# A nanobody on the helical face of SiaC

The target was SiaC, a bacterial protein that modulates the biofilm regulator SiaD. The site was a largely helical surface, with exposed hydrophobic side chains bordered by charged residues and a short loop.

Target sequence: SYPENSYELFGQVIDWVERFLADGQRPLELDLRLLYLNTSSIKAMMDILDLLEEAHQGGRPVSLRWHYDRRNERVAELAEEFREDCSFPFAIPAHDE

Starting nanobody: QVQLQESGGGLVQAGGSLRLSCAASGRILVIKSMGWYRQAPGKERELVATISYVGKTTYADSVRGRFTIARDNAKNTVYLQMNSLNPEDTAVYYCNAEELEDEYLPRYNYWGQGTQVTVSS

A model of the two together, with the target as the first chain:
């Protein structure tokens, strides 16, 4: 699948999200897939979540779909833990591929 | 290892204010949450306030409305603004940080050495 306005590379995604949020009032629907669970990718995800929560608290419609491979339950567990602290719509869809 | 350094404690008159700071240093990977606890003489350490990476806060009932916790993620620093202090707030205040290590985690809690807050009547 090809999520609208999403990127899989962390530095590019953070920059893109910042520019998108600075440009007007359009809703943001972000689809992400974490390819690697290392410190850098976890930190990047936390930075993205911080940006989304700030926008949400400011009244901007935002949502996130955090995609993971069904065979890797550790990703889902981490995503669920982060979701507990967020107040915007945050889905964690599983995929078989 | 993460090391936590508190500052900002001291002696203050009842009704006064203090602002505590706690900076994390060392080889810092990912700090998920930070918080403040306190321990008065002869009592157990108790939670005062916590703050998550995205700014979600919790407060003990005894300090709600008087204390405000804040966090600067870029500096790995947490602050506690303490207003309307009373003598029952007298305690050693400890900084706490929960760090996520590399992927597939153990979770580590780090504690500072504490800073004394004394509120005189």
């Amino acid at each position: 699948s090809y999520p609208e306005n999403s990127y899989e590379l962390f530095g590019q995604v953070i920059d893109w999200v910042e520019r998108f949020l600075a440009d007007g009032q359009r809703p943001l629907e972000l689809d992400l897939r974490l390819l690697y669970l290392n410190t850098s990718s976890i930190k990047a995800m936390m930075d993205i979540l911080d940006l989304l929560e700030e926008a949400h608290q400011g009244g901007r419609p935002v949502s996130l779909r955090w995609h993971y491979d069904r065979r890797n339950e550790r990703v889902a567990e981490l995503a669920e833990e982060f979701r507990e602290d967020c107040s915007f719509p945050f889905a964690i869809p599983a995929h078989d591929e | 290892q993460v090391q936590l350094q508190e500052s900002g404690g001291g002696l203050v008159q009842a009704g006064g204010s203090l602002r505590l700071s706690c900076a994390a240093s060392g080889r810092i990977l990912v700090i998920k949450s930070m918080g403040w606890y306190r321990q008065a003489p002869g009592k157990e350490r108790e939670l005062v306030a916590t703050i998550s990476y995205v700014g979600k806060t919790t407060y003990a009932d005894s300090v709600r409305g008087r204390f405000t916790i804040a966090r600067d993620n870029a500096k790995n620093t947490v602050y506690l603004q303490m207003n309307s202090l009373n003598p029952e707030d007298t305690a050693v205040y400890y900084c706490n940080a929960e760090e996520l290590e590399d992927e597939y985690l153990p979770r580590y809690n780090y504690w500072g050495q504490g800073t004394q807050v004394t509120v005189s009547s």

Residues are numbered sequentially along each chain, without an antibody numbering scheme. All structures and effects described here came from a model and remain plausible but untested predictions. Each variant was compared with the reference, the best design up to that point. Substitutions always refer to the nanobody.

## The surface around Met46 and Phe82

The first variant combined Leu29Asn, Tyr53Leu and Arg107Tyr, and its predicted affinity was far lower. In the starting design, Leu29 of CDR1 lay against the target's Thr39, Tyr53 of CDR2 covered Met46, and Arg107 of CDR3 formed a salt bridge with Glu81. The variant could not be placed reliably. It had given up hydrophobic surface and a charge pair together, so the cause could not be narrowed down.

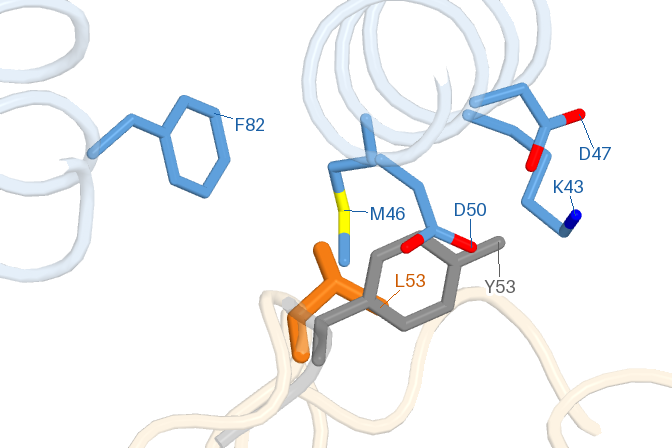
Tyr53Leu, overlaid on the reference pose near Met46, Asp50 and Phe82, with the old side chain gray, the new one orange and target residues blue. In every panel, a dashed line is a polar contact in that particular model; some don't hold up in repeat predictions, and the text doesn't count them.

Asp102Ala, in CDR3, gave a predicted gain and became the reference. The aspartate had skimmed the target's Asn38 and Thr39, whereas alanine skimmed Ile42 and Arg74. Elsewhere, framework Arg71 gained a salt bridge with the target's Asp50, and Leu29 left Thr39. Removing a carboxylate that had no charged partner may have let the nanobody settle differently.

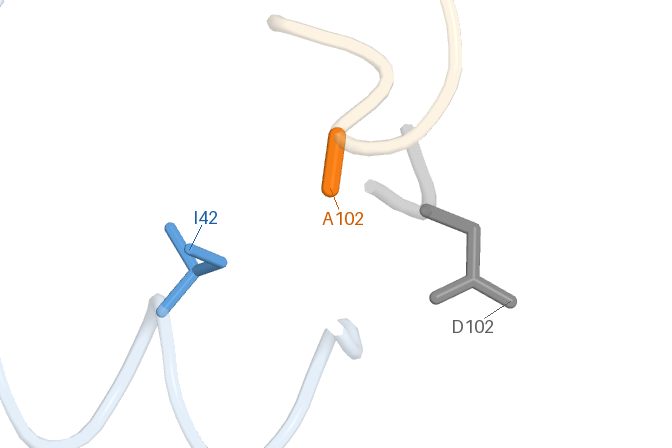
Asp102Ala beside the target's Ile42, with the earlier binder overlaid on the new pose.

Tyr53Trp with Leu100Thr brought a large predicted loss. In the reference, Tyr53 nestled against the target's Met46, Leu49 and Phe82 and hydrogen-bonded to the Phe82 backbone, while Leu100 of CDR3 also leaned on Phe82. No dependable binding mode remained. Tryptophan may have been too bulky, or threonine too small and polar, for this hydrophobic surface.

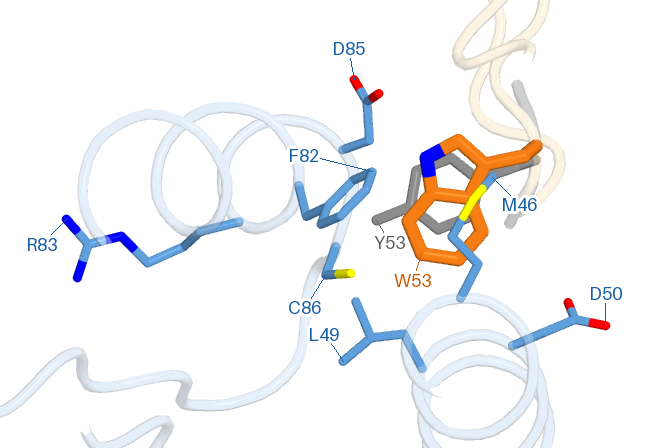
Tyr53Trp among the target's Met46, Leu49, Phe82 and Asp85.

With Val30Pro alone, the modelled interface deteriorated. Valine in CDR1 had touched the target's Thr39 and Met46; proline kept Thr39 but exchanged Met46 for Ile42. Although Leu100 reached Leu78, framework Asn73 lost its hydrogen bond to the target's Asp50. That loss, or the uncovering of Met46, could have accounted for the result.

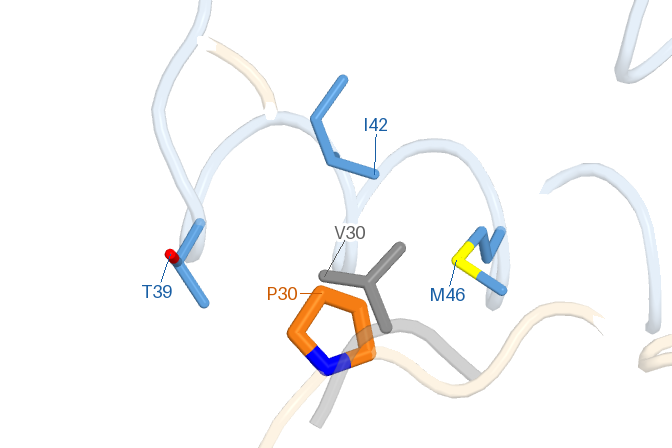
Val30Pro beside the target's Thr39, Ile42 and Met46.

Pairing Val30Pro with Leu100Ile left predicted affinity about unchanged, and the reference stood. This time proline touched the target's Met46 as well as Thr39 and Ile42, and Ile100 spanned Leu78 and Phe82, where the reference's leucine had rested on Phe82 alone. Comparison with the preceding variant suggested that the β-branched isoleucine offset the cost of proline.

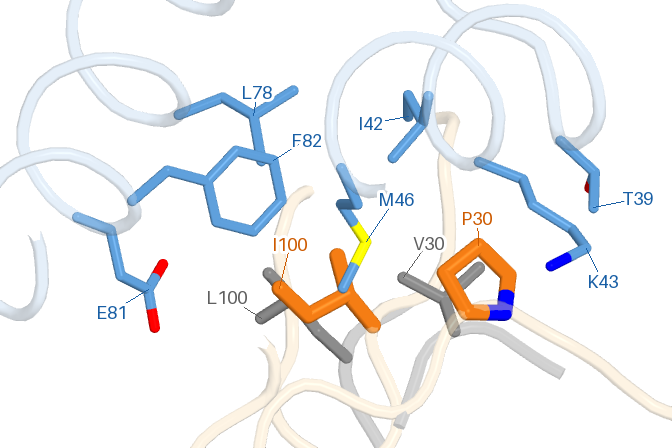
Val30Pro and Leu100Ile, with the target's Thr39, Met46, Leu78 and Phe82.

The variant carrying Ser52Gln, Val54Ile and Leu100Phe was predicted to bind far worse. In CDR2, Ser52 had sat against the target's Asp85, and Val54 among Leu49, Asp50, Glu53 and Asp85; Leu100 had met Phe82. Every substitution enlarged a side chain already in contact, so crowding was a plausible cause, though the new pose was too uncertain to show it.

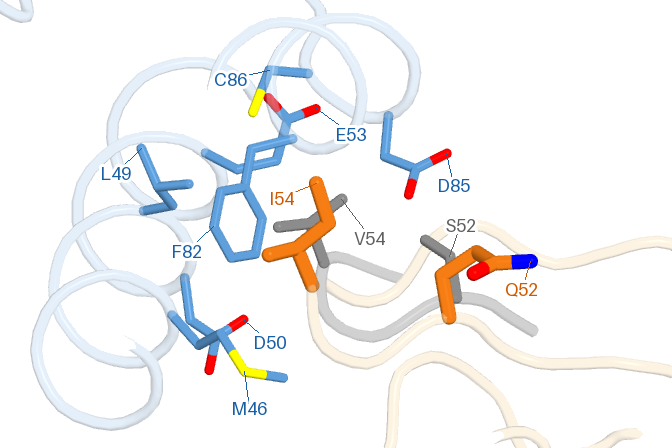
Val54Ile and Ser52Gln near the target's Leu49, Asp50, Glu53 and Asp85.

## The charged rim and the adjoining hydrophobic surface

Tyr104Phe made no appreciable difference to predicted affinity and was not kept. This CDR3 tyrosine had only grazed the target's Arg74. With phenylalanine, the residue made a backbone hydrogen bond to Arg74, an interaction that requires no particular side chain. The hydroxyl appeared to contribute little.

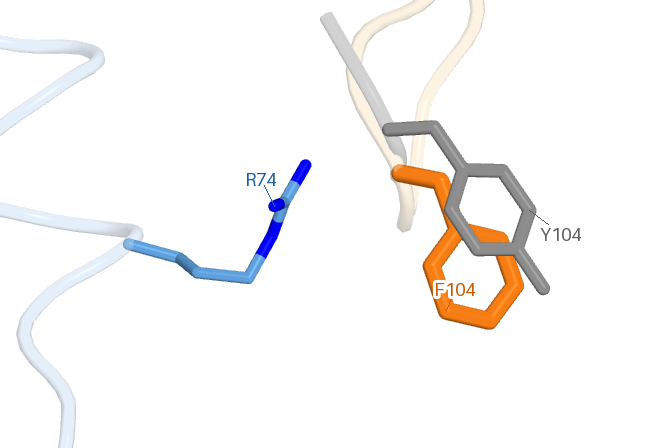
Tyr104Phe next to the target's Arg74.

A large predicted loss followed Ile31Asp with Tyr53Arg. Ile31 of CDR1 had lightly touched the target's Met46, and Tyr53 had covered Met46, Leu49 and Phe82. The model found no convincing arrangement for the variant. Both substitutions brought charge to a nonpolar surface, where shedding water would probably cost more than any new contact could repay.

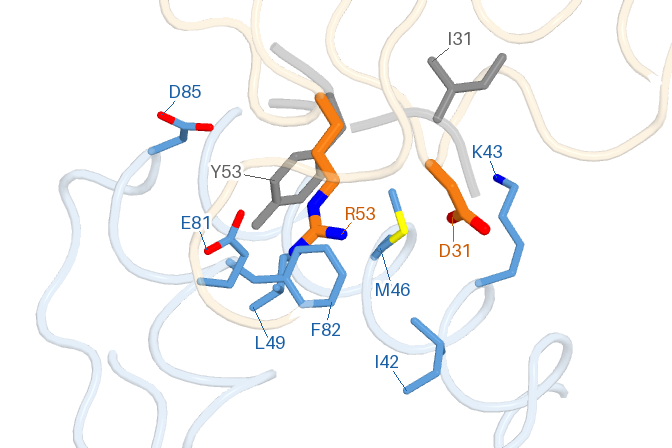
Tyr53Arg and Ile31Asp, overlaid on the reference pose near the target's Met46, Leu49 and Phe82.

Lys32Arg, Leu105Phe and Arg107Tyr together lowered predicted affinity sharply. Lys32 of CDR1 and Arg107 had both formed salt bridges with the target's Glu81, while Leu105 of CDR3 brushed Arg74, Glu77 and Leu78. Reshaping one cationic partner and neutralizing the other may have disrupted the pairing with Glu81. With the pose unresolved, the effect of Phe105 could not be read.

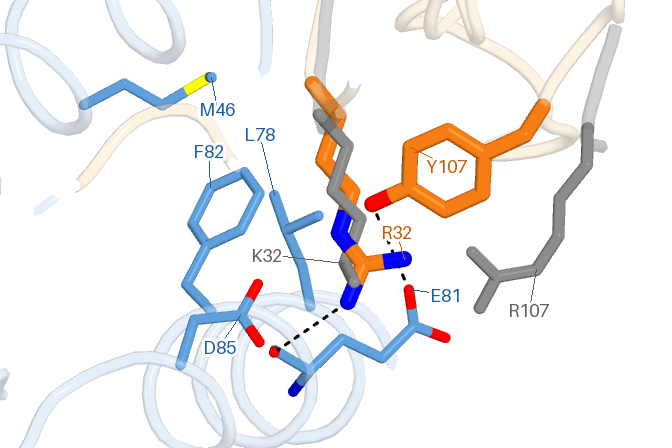
Lys32Arg and Arg107Tyr near the target's Glu81, Phe82 and Asp85.

When Tyr53Ser, Glu103Gln and Leu105Pro were combined, the modelled interface deteriorated severely, leaving no trustworthy pose. Serine lacked the ring that had covered the target's Met46, Leu49 and Phe82. In CDR3, Glu103 had made a backbone hydrogen bond to Arg74, and Leu105 had lain loosely nearby. The missing ring, or a loop distorted by proline, might each have been enough.

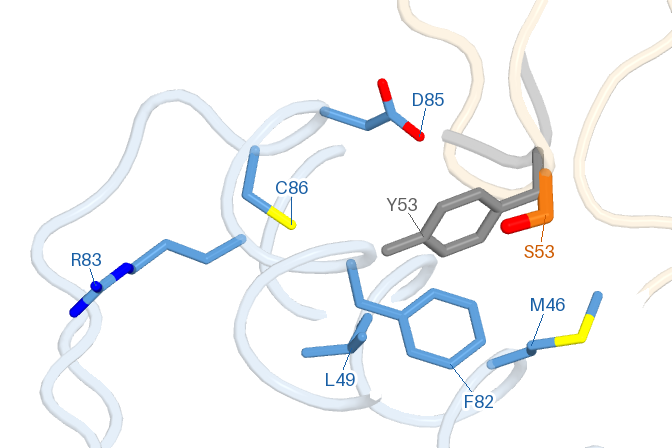
Tyr53Ser facing the target's Met46, Leu49 and Phe82.

Predicted affinity was much lower for Lys32His, Tyr104Glu and Arg107Lys. Both partners of the target's Glu81 had again been altered: histidine is shorter than lysine and mostly neutral, while lysine lacks arginine's broad guanidinium group. Tyr104 had made only a glancing contact with Arg74. Weakened pairing with Glu81 was a reasonable inference, but no credible placement emerged to confirm it.

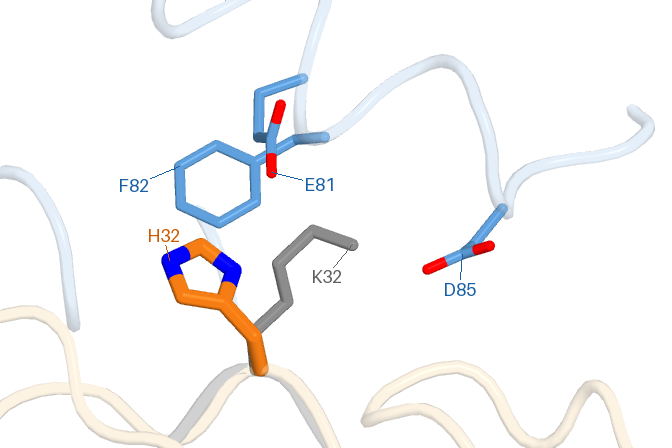
Lys32His, overlaid on the reference pose near the target's Glu81, Phe82 and Asp85.

## CDR3 and the patch around Leu78

Three CDR3 substitutions, Glu99Leu, Leu100Ile and Leu105Phe, yielded a predicted gain, and all passed into the new reference. Position 99 had no persistent contact before or after. Ile100 added the target's Leu78 to the existing Phe82 contact. Phe105 lay against Leu37, Ile42, Arg74 and Leu78, where leucine had been only loosely engaged. Fuller coverage of this mostly nonpolar patch probably helped, although the credit belonged to the set.

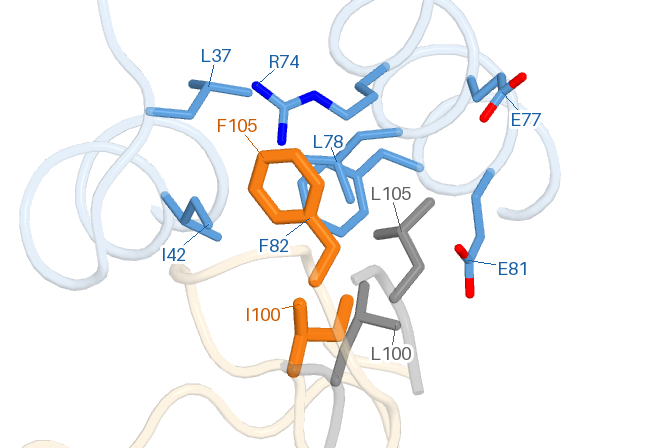
Leu105Phe and Leu100Ile, with the target's Leu37, Ile42, Arg74, Leu78 and Phe82.

The variant with Ile31Phe and Phe105Met was predicted to bind much worse. Position 31 grazed the target's Met46 with either side chain. Met105, however, lost Leu37, Ile42 and Leu78 and kept only a faint touch on Arg74. The contacts thus pointed to position 105, where a flexible chain seemed a poor replacement for a broad, rigid ring.

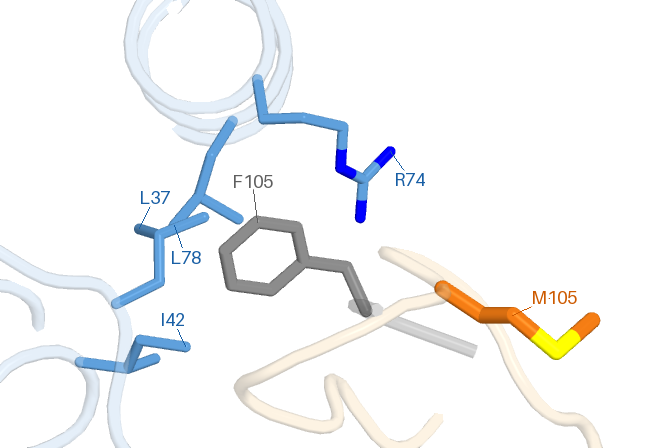
Phe105Met near the target's Leu37, Ile42, Arg74 and Leu78.

Tyr53Phe was about neutral for predicted affinity, so tyrosine stayed. The ring still covered the target's Met46, Leu49 and Phe82, but the hydrogen bond to the Phe82 backbone disappeared, as did a salt bridge from CDR2's Lys56 to the target's Asp85. Ring packing appeared to matter more than either polar interaction.

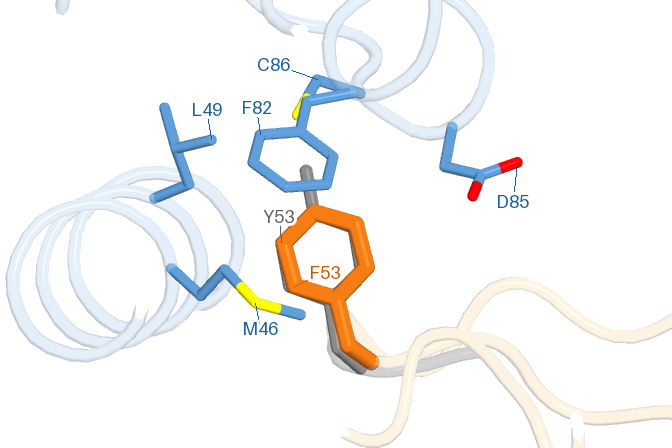
Tyr53Phe among the target's Met46, Leu49 and Phe82.

The modelled interface neither improved nor deteriorated with Tyr104Thr, which was set aside. Threonine skimmed the target's Arg74 just as tyrosine had. Phe105 lost contact with Ile42, while the nanobody's Glu98 no longer lay near the like-charged Glu81, and these shifts may have cancelled. Position 104 did not seem to need a ring.

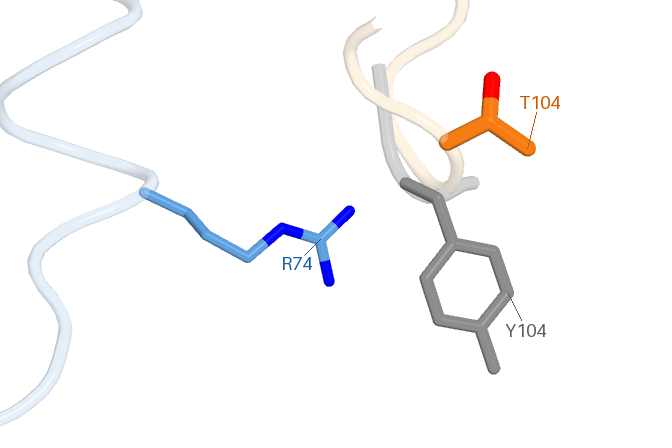
Tyr104Thr next to the target's Arg74.

## The flanks at Thr39 and Asp85

Leu29Phe with Ala102Phe produced a predicted loss. Phe29 added a light touch on the target's Thr39 to that on Lys43, and Phe102 reached Leu37 in addition to alanine's contacts with Asn38 and Thr39. Meanwhile, Lys32 lost its salt bridge with Glu81 and Phe105 left Ile42, although Glu98 also moved away from Glu81. Extra bulk at the edge may have displaced more valuable interactions.

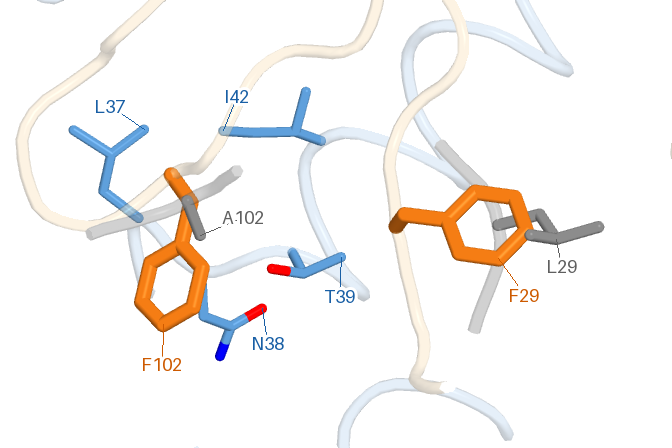
Ala102Phe and Leu29Phe near the target's Leu37, Asn38, Thr39 and Ile42.

Val30Pro with Tyr104Gln raised predicted affinity, and the pair entered the reference. Proline kept valine's contacts with the target's Thr39 and Met46 and exchanged Ile42 for Lys43, which the nanobody's Ile28 now also touched. Gln104, like tyrosine, only brushed Arg74. Since proline alone had been unfavorable earlier, any benefit from it probably depended on the remodelled CDR3, and a contribution from glutamine could not be excluded.

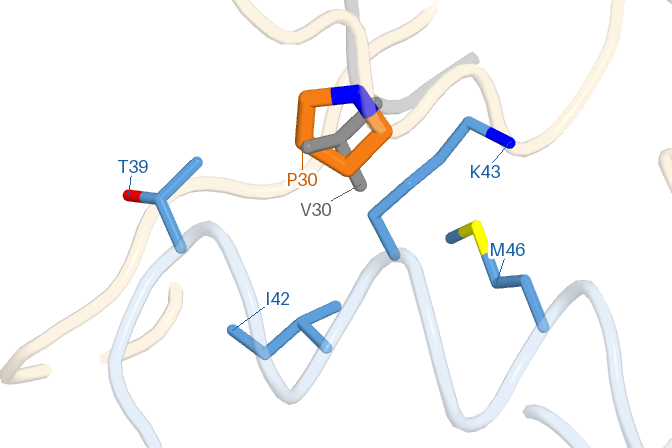
Val30Pro beside the target's Thr39, Ile42, Lys43 and Met46.

Ser52Tyr, Val54Arg and Glu103Trp led to a large predicted loss, with no well-defined binding mode. Ser52 and Val54 had fitted against the target's Asp85, valine also meeting Leu49, Asp50 and Glu53, while Glu103 had hydrogen-bonded to Tyr36. Arginine might seem suited to such acidic neighbors, but the added bulk in CDR2 or the loss of the glutamate may have outweighed any attraction.

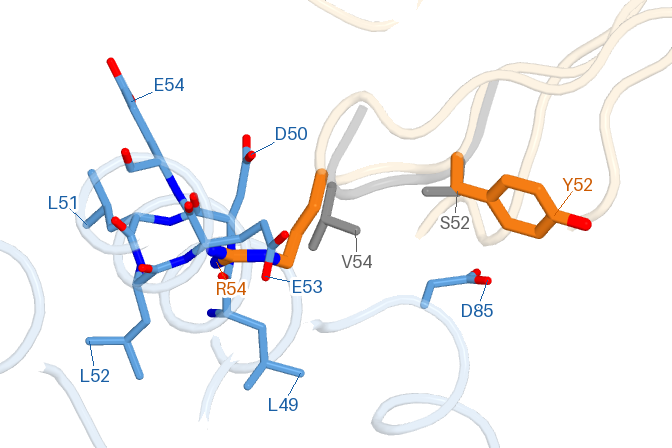
Val54Arg and Ser52Tyr, overlaid on the reference pose near the target's Leu49, Asp50, Glu53 and Asp85.

## What SiaC asks of a binder

The best design carried Val30Pro, Glu99Leu, Leu100Ile, Asp102Ala, Tyr104Gln and Leu105Phe. It had a confidently modelled interface and was predicted to bind far better than the starting nanobody.

Final sequence: QVQLQESGGGLVQAGGSLRLSCAASGRILPIKSMGWYRQAPGKERELVATISYVGKTTYADSVRGRFTIARDNAKNTVYLQMNSLNPEDTAVYYCNAELIEAEQFPRYNYWGQGTQVTVSS

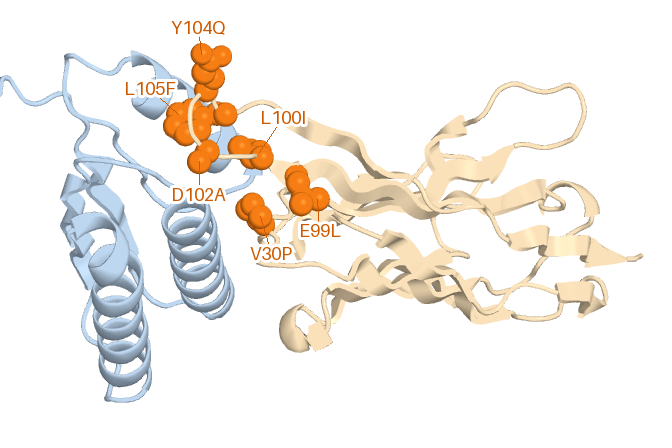
The final complex, with the target pale blue, the nanobody pale orange and side chains that differ from the start shown as orange spheres.

The predictions favored broad hydrophobic coverage from three nanobody positions: tyrosine or phenylalanine at 53 over the target's Met46, Leu49 and Phe82; isoleucine at 100 across Met46, Leu78 and Phe82; and phenylalanine at 105 against Leu37, Ile42, Arg74, Val75 and Leu78. Around these, they favored keeping Lys32 and Arg107 opposite the target's Glu81, with Lys32 and Lys56 also pairing with Asp85. Hydrogen bonds from the nanobody's Asn73 to Asp50 and Glu103 to Tyr36 completed the rim.

Compact residues suited positions 52, 54 and 102. Position 104 accepted several uncharged side chains, and proline at 30 was favored only in combination. Charge on the hydrophobic surface, extra bulk at close contacts and altered partners for Glu81 all accompanied predicted losses. They were tested only in groups, so they were patterns to avoid rather than verdicts on single residues.